Reshaping an antibody against a DUF2249 domain

The target is a DUF2249 domain-containing protein from Pseudomonadota: MTERIIDARWLAPPEPMELTLAALEVLEPGGRLRLLIHREPHMLFSILEEWGYAYLTHANDDGSYDILIWHQGHPAPGSDQTLP

The starting binder is an antibody Fv: VH: QVQLVQSGAEVKKPGSSVKVSCKASGGTSSSLLIHWVRQAPGQGLEYLGYIIMNYNVKNYNEKFKGRVTITADKSTSTAYMELSSLRSEDTAVYYCARTVYDSSGKTSIYWGQGTMVTVSS VL: DVVMTQSPLSLPVTLGQPASISCRSSQSLLNSFGINFLYWFQQRPGQSPRRLIYKASNRDSGVPDRFSGSGSGTDFTLKISRVEAEDVGVYYCMQSSEDINTFGQGTKLEIK

The two are predicted to dock like this:
Amino acid sequence: MTERIIDARWLAPPEPMELTLAALEVLEPGGRLRLLIHREPHMLFSILEEWGYAYLTHANDDGSYDILIWHQGHPAPGSDQTLP
Amino acid sequence: QVQLVQSGAEVKKPGSSVKVSCKASGGTSSSLLIHWVRQAPGQGLEYLGYIIMNYNVKNYNEKFKGRVTITADKSTSTAYMELSSLRSEDTAVYYCARTVYDSSGKTSIYWGQGTMVTVSS
Amino acid sequence: DVVMTQSPLSLPVTLGQPASISCRSSQSLLNSFGINFLYWFQQRPGQSPRRLIYKASNRDSGVPDRFSGSGSGTDFTLKISRVEAEDVGVYYCMQSSEDINTFGQGTKLEIK
Repeated sequence: MTERIIDARWLAPPEPMELTLAALEVLEPGGRLRLLIHREPHMLFSILEEWGYAYLTHANDDGSYDILIWHQGHPAPGSDQTLP
Repeated sequence: QVQLVQSGAEVKKPGSSVKVSCKASGGTSSSLLIHWVRQAPGQGLEYLGYIIMNYNVKNYNEKFKGRVTITADKSTSTAYMELSSLRSEDTAVYYCARTVYDSSGKTSIYWGQGTMVTVSS
Repeated sequence: DVVMTQSPLSLPVTLGQPASISCRSSQSLLNSFGINFLYWFQQRPGQSPRRLIYKASNRDSGVPDRFSGSGSGTDFTLKISRVEAEDVGVYYCMQSSEDINTFGQGTKLEIK
């Protein structure tokens, strides 16, 4: 499995969404994308569902979000005990 | 070189609509983010909305309540802003602007020349 | 909506003297990583706007070092250390902390 990280905590909207969508366009079927962002991206979630992506969100103590994205129908990250 | 070239000036009657074009050229961008801004004569800048052209992702200033529609033709790298139900208060110069990223994530912003739209009876 | 309020709206300045423009936002523009989503634009007579300052204090490419931005949270300032004739125009602050940007009313700088 491959994981690509986009750190968008420094970017103003809608720039994090722009970069995320560009990265998803080339995401391999078994790949994962991790988005780091300073606020909860509600508009992005609607697009992910429409485009056929699954995601998990984690709200960090500092108010930022960590969002893991993968192709719908693939196993959720951490559902397989083979990872360290 | 990054360029934004807008369509020419328009004179419109109240109640009609106008569609302003913005053709982008130059630069390297896979998504192409275009902003629309207007300025009434002697007045300040007012944000209308944006489009991410490659993905047809857009959002609008609620002030315009469904009167503004932003679209794009990806094959020509051209964005469009259409304003309907025109009023005299919509008389303004309409600008497009483009954000371009470099490899380090730094942004640059480029502006079109502006399109004067005059609404008069 | 985030409301941006500029002061003063009209700023007559003698050539070579400093100028200062204040901008206030109705809510904080500071994110959890210390980034202020506040921008300054200049519009010379008859021209399209030009970005001067991004993220409150960073000069854009080609902007003279006599321009500086400062402030954080809700209160921001643009300074011109020595005003030149080419600085005549209207200055706008803008927030980009939300999807929809908003501008201040503008400050018209004139040489008196």

The site includes a loop from target R9 to P14, a helical surface bearing the acidic E15, E18 and E25, and neighbors such as H38, R39, M43 and W51. The heavy chain mostly covers the helical surface, and the light chain mostly covers the loop. Binder residues are marked heavy or light and numbered sequentially along each chain. Every structure and every shift in binding described here is computed, not measured.

The starting design is the current lead. Carrying heavy S30I and light F33R, the first candidate is predicted to attach about as firmly. The isoleucine adds contact with target L19 and A22. The arginine gives up target W10 and forms a salt bridge with D7, but sits near the positive R9. Gains and costs may cancel, and neither change is kept.

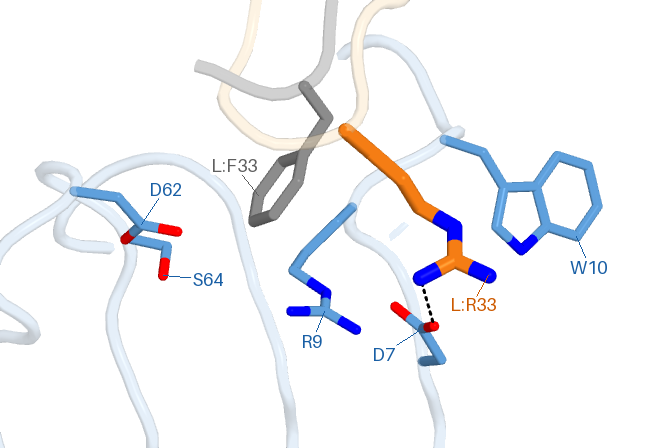
Light F33R beside target D7, R9 and W10, with the old side chain gray, the new one orange and target residues blue. Each close-up shows one of several predicted models, with close polar atoms joined by dashes; some don't hold up in repeat predictions, and the text doesn't count them.

Light F33G with light S96M has no clear effect on modelled binding. Glycine loses the ring's contacts with target R9 and W10, while methionine rests against A12, which serine only grazed. The ring looks dispensable, unless methionine compensates. The lead stays.

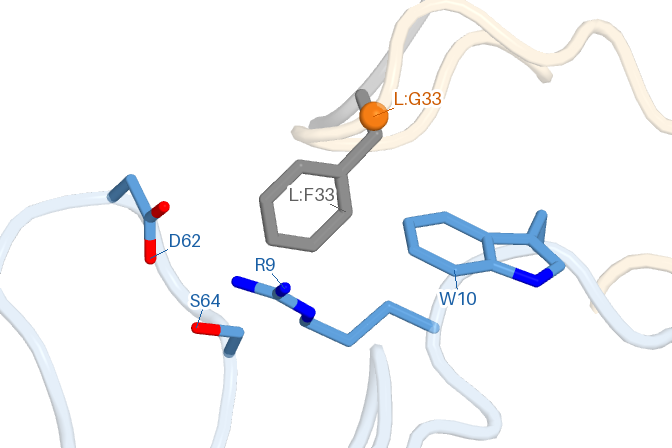
Light F33G near target R9 and W10.

With light F37H and light S96L, the binder is predicted to underperform the current lead. Leucine meets target A12. Histidine keeps target L11 and A12 but loses W10 and H38, and light K55 loses its hydrogen bond to the W10 backbone. A smaller, more polar ring may support this loop less well.

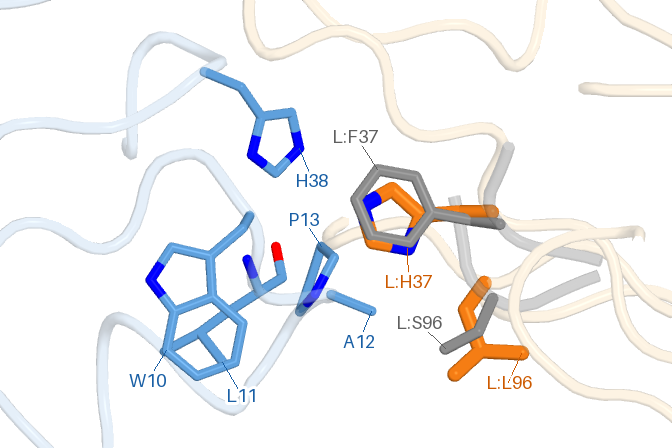
Light F37H and S96L against target W10, L11, A12, P13 and H38.

For heavy Y50R, heavy I52E and light S32G, the computed call is far worse. In the lead, the tyrosine lies against target P14, the isoleucine lies against E18, and the serine skims D62 and S64. The candidate has no reliable bound structure, so repulsion between the new glutamate and target E18 is only a plausible explanation.

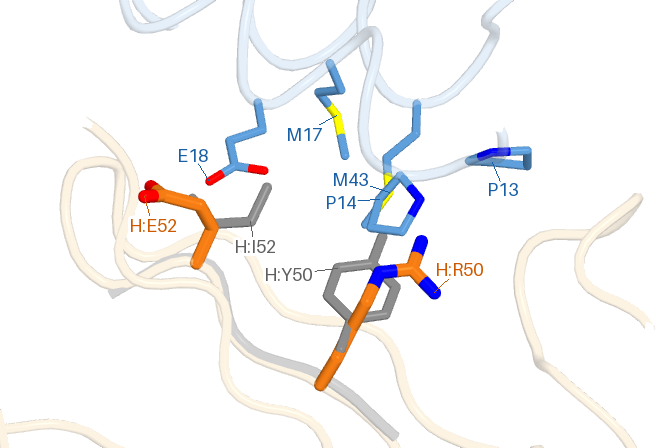
Heavy Y50R and I52E laid onto the lead's pose, near target P14, M17 and E18.

Heavy Y55W and heavy K106V are expected to leave binding about as it is. Tryptophan keeps tyrosine's contacts with target L21, A22, E25 and W51, still hydrogen-bonds to E25, and also reaches E18. Heavy position 106 makes no lasting contact either way, and light F33 slips off target W10. Neither change is kept.

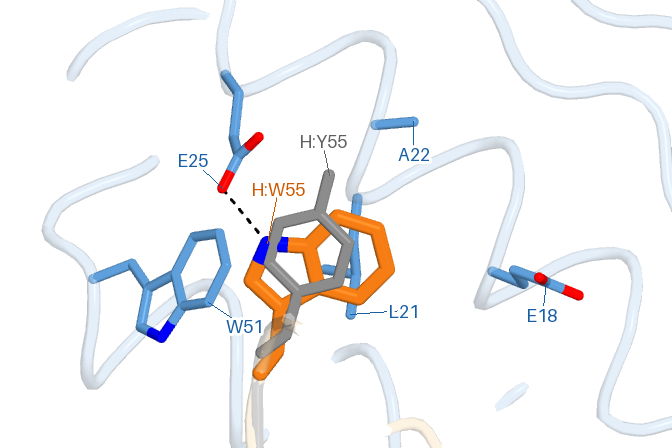
Heavy Y55W among target E18, L21, A22, E25 and W51.

Heavy I52Y and light F37N modify the binder next, and its predicted affinity falls sharply. It cannot be placed on the target with confidence. Tyrosine may crowd the space isoleucine filled beside target E18, and asparagine probably cannot match phenylalanine's broad contact with target W10, L11, A12 and H38.

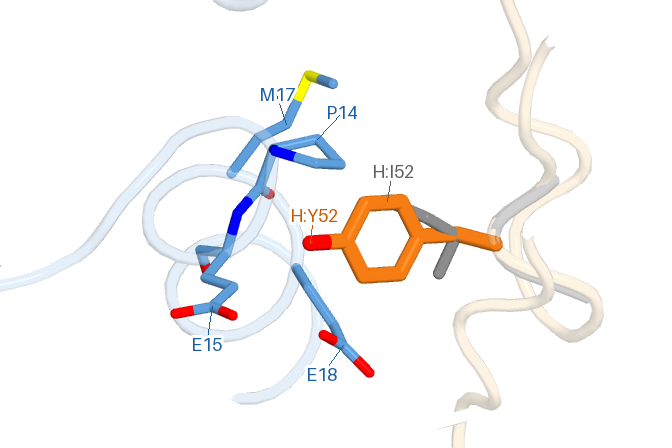
Heavy I52Y laid onto the lead's pose, near target P14, E15, M17 and E18.

Carrying heavy Y55D, heavy Y101H and light N31D, the binder is predicted to attach far less firmly. The tyrosines had hydrogen-bonded to target E25 and E18, and the asparagine to the R9 backbone. No dependable pose shows what replaces these bonds, but aspartate at heavy 55 would remove a large ring and bring negative charge close to target E25.

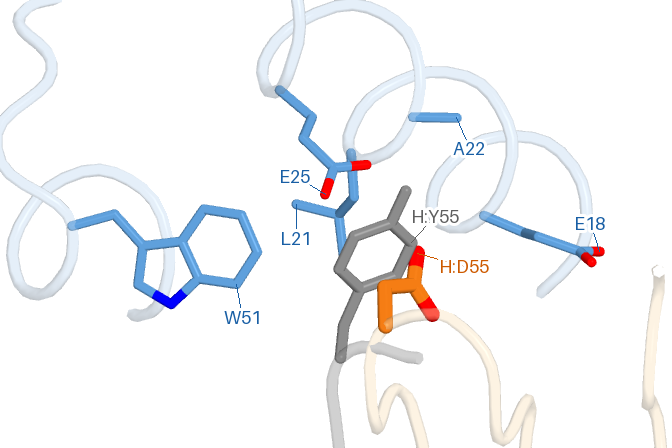
Heavy Y55D laid onto the lead's pose, near target L21, A22, E25 and W51.

Heavy Y55W, light S96A and light D99E together are about neutral for computed binding. Tryptophan again adds target E18, and alanine, like serine, just brushes A12 and P13. Glutamate trades aspartate's salt bridge with target R39 for contact with P13, suggesting that the bridge is not essential. The lead is unchanged.

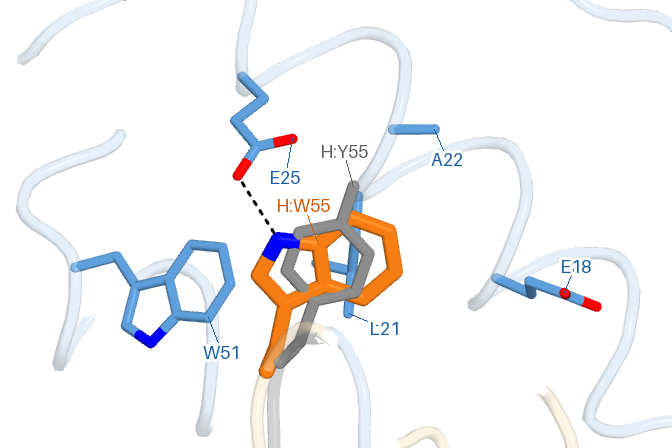
Heavy Y55W beside target E18, L21, A22, E25 and W51.

With heavy I52H and heavy Y101N, the binder is predicted to fall far behind the current lead. Both original side chains touched target E18, and the tyrosine also met E15. Polar replacements may cover this patch poorly, but the pose is too uncertain to tell.

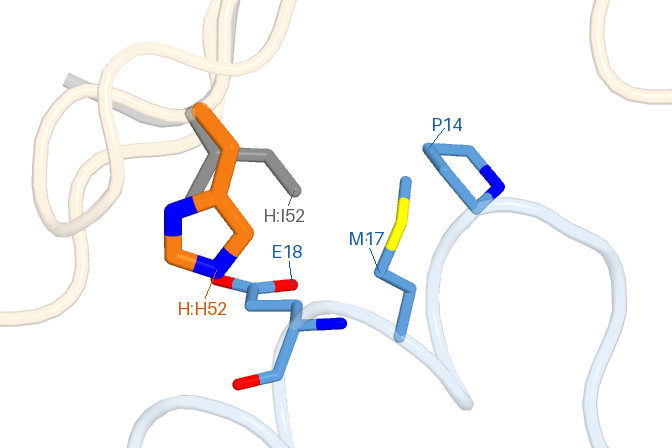
Heavy I52H laid onto the lead's pose, near target P14, M17 and E18.

For heavy S31R and light D99E, the computed call is better. Where serine hydrogen-bonded to target E18, arginine forms salt bridges with E15 and E18 and reaches L19. The glutamate again exchanges target R39 for P13. A positive side chain facing an acidic helix is the likelier explanation, though neither change is tested alone. This candidate becomes the current lead.

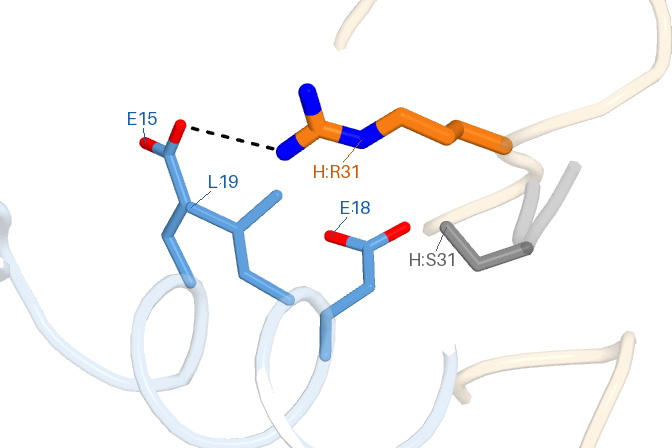
Heavy S31R beside target E15, E18 and L19.

Heavy Y50L and light S32L are expected to weaken binding greatly. Heavy L50 still touches target P14, and light L32 settles against D62 and S64, which serine only skimmed. Elsewhere, heavy R31 loses its packing against target E18, light K55 loses its bond to W10, and light E99 gains one to the M43 backbone. These modest shifts do not readily explain so large a drop.

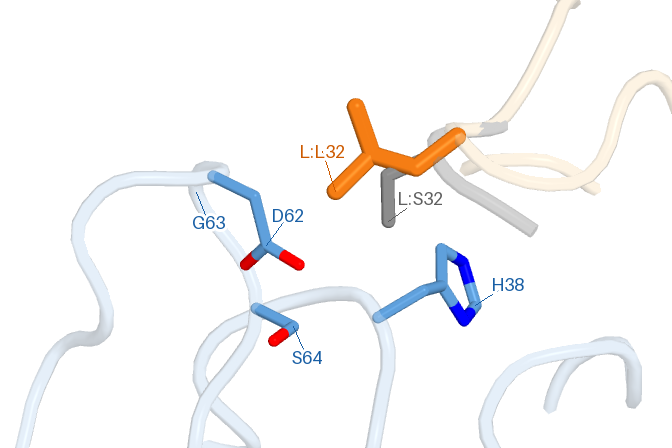
Light S32L near target H38, D62, G63 and S64.

The binder next takes light S32H, F33L and E98Y, and its predicted affinity holds roughly steady. Histidine hydrogen-bonds to the target D62 backbone, tyrosine makes fuller contact with R39, and leucine keeps R9 but loses W10. New hydrogen bonds form to target E15 and R39, while heavy R31 loses its E15 bridge and light N31 its R9 bond. The trade seems even, and the lead stays.

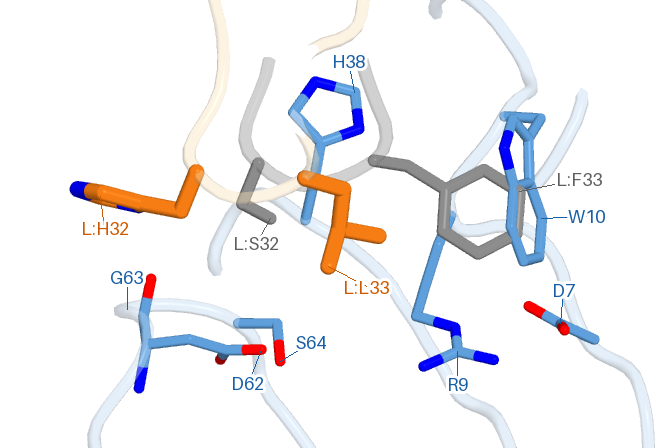
Light S32H and F33L near target R9, W10, D62 and G63.

Carrying heavy Y55W and heavy Y101T, the binder is predicted to attach more firmly. Tryptophan adds target E18 and keeps the E25 hydrogen bond, though not tyrosine's bond to the A22 backbone. Threonine scarcely reaches target E15, where tyrosine had rested. Heavy T107 now touches and hydrogen-bonds to E15, while heavy R31 loses its bridge there. Since earlier candidates with this tryptophan were neutral, the smaller residue at heavy 101 may help by letting its loop resettle. Both changes are carried forward.

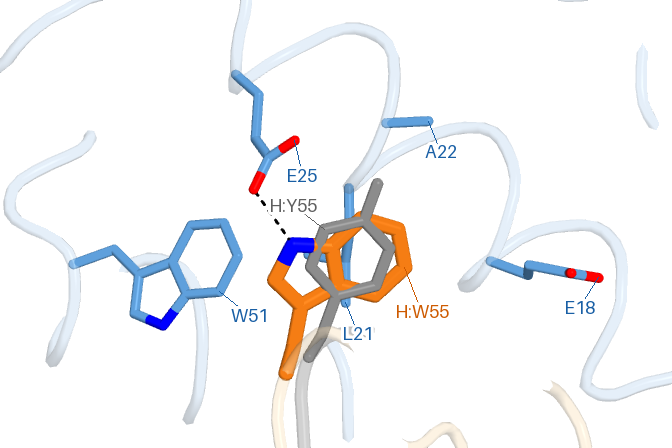
Heavy Y55W against target E18, L21, A22, E25 and W51.

Heavy T101Y with heavy G105L is unfavorable for modelled binding. The restored tyrosine meets target E15 and hydrogen-bonds to E18, and leucine reaches W10, where glycine only grazed L11. But heavy T107 loses its bond to target E15, and heavy N59 leaves M43. Tyrosine may compete with heavy T107 for the same glutamate. Neither change is kept.

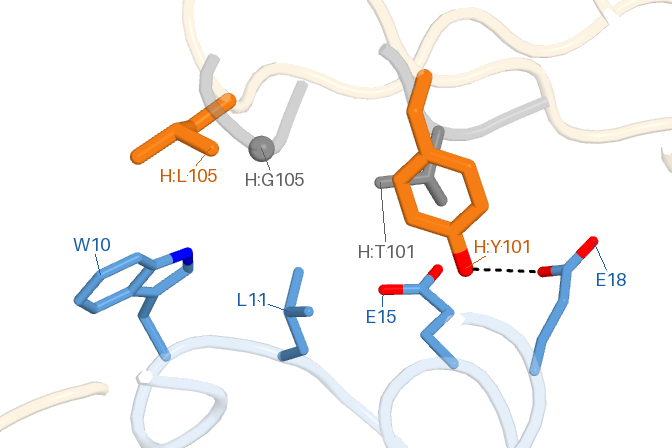
Heavy T101Y and G105L near target W10, L11, E15 and E18.

With heavy G105L, light F33I and light S96A, the binder is predicted to outperform the current lead. This time leucine lies against target L11, and heavy T101 joins it. Isoleucine preserves the contacts with target R9 and W10, and alanine stays marginal at A12 and P13. Hydrophobic packing around target L11 is a reasonable explanation, although no change is isolated. All three are kept.

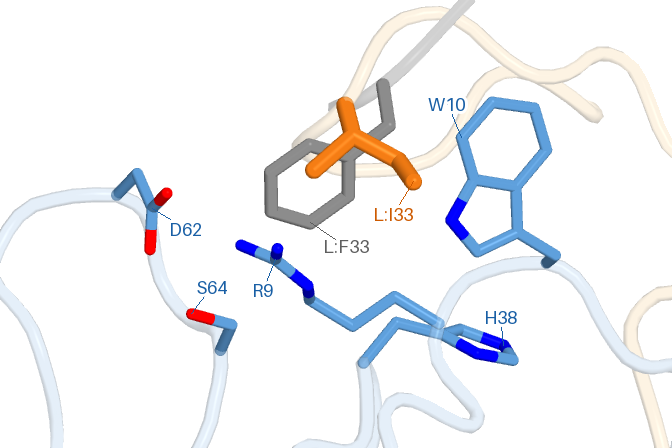
Light F33I beside target R9 and W10.

This candidate is the best overall, with predicted binding far better than the start. It carries heavy S31R, Y55W, Y101T and G105L, plus light F33I, S96A and D99E: VH: QVQLVQSGAEVKKPGSSVKVSCKASGGTSSRLLIHWVRQAPGQGLEYLGYIIMNWNVKNYNEKFKGRVTITADKSTSTAYMELSSLRSEDTAVYYCARTVTDSSLKTSIYWGQGTMVTVSS VL: DVVMTQSPLSLPVTLGQPASISCRSSQSLLNSIGINFLYWFQQRPGQSPRRLIYKASNRDSGVPDRFSGSGSGTDFTLKISRVEAEDVGVYYCMQASEEINTFGQGTKLEIK

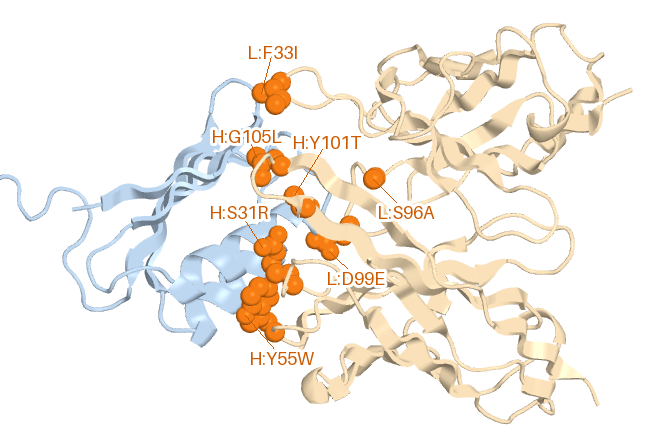
The final complex, with the target pale blue, the binder pale orange and side chains that differ from the start as orange spheres.

Along the target's acidic helix, the predictions favor positive charge and hydrogen-bond donors: arginine at heavy 31 for E18, threonine at heavy 107 for E15, and a large aromatic at heavy 55 that bonds to E25 while covering L21, A22 and W51. Around target L11, they favor a small residue at heavy 101 paired with leucine at heavy 105.

They also favor keeping heavy Y50 and I52 over target P14 and E18, light F37 across the loop, and light N31 and K55 as partners for its backbone. Light 33 tolerates varied side chains. The changes to avoid are acidic residues facing the target's glutamates, polar or bulky replacements at heavy 52, and loss of the ring at heavy 50 or of phenylalanine at light 37, though each of these warnings rests on candidates with several changes.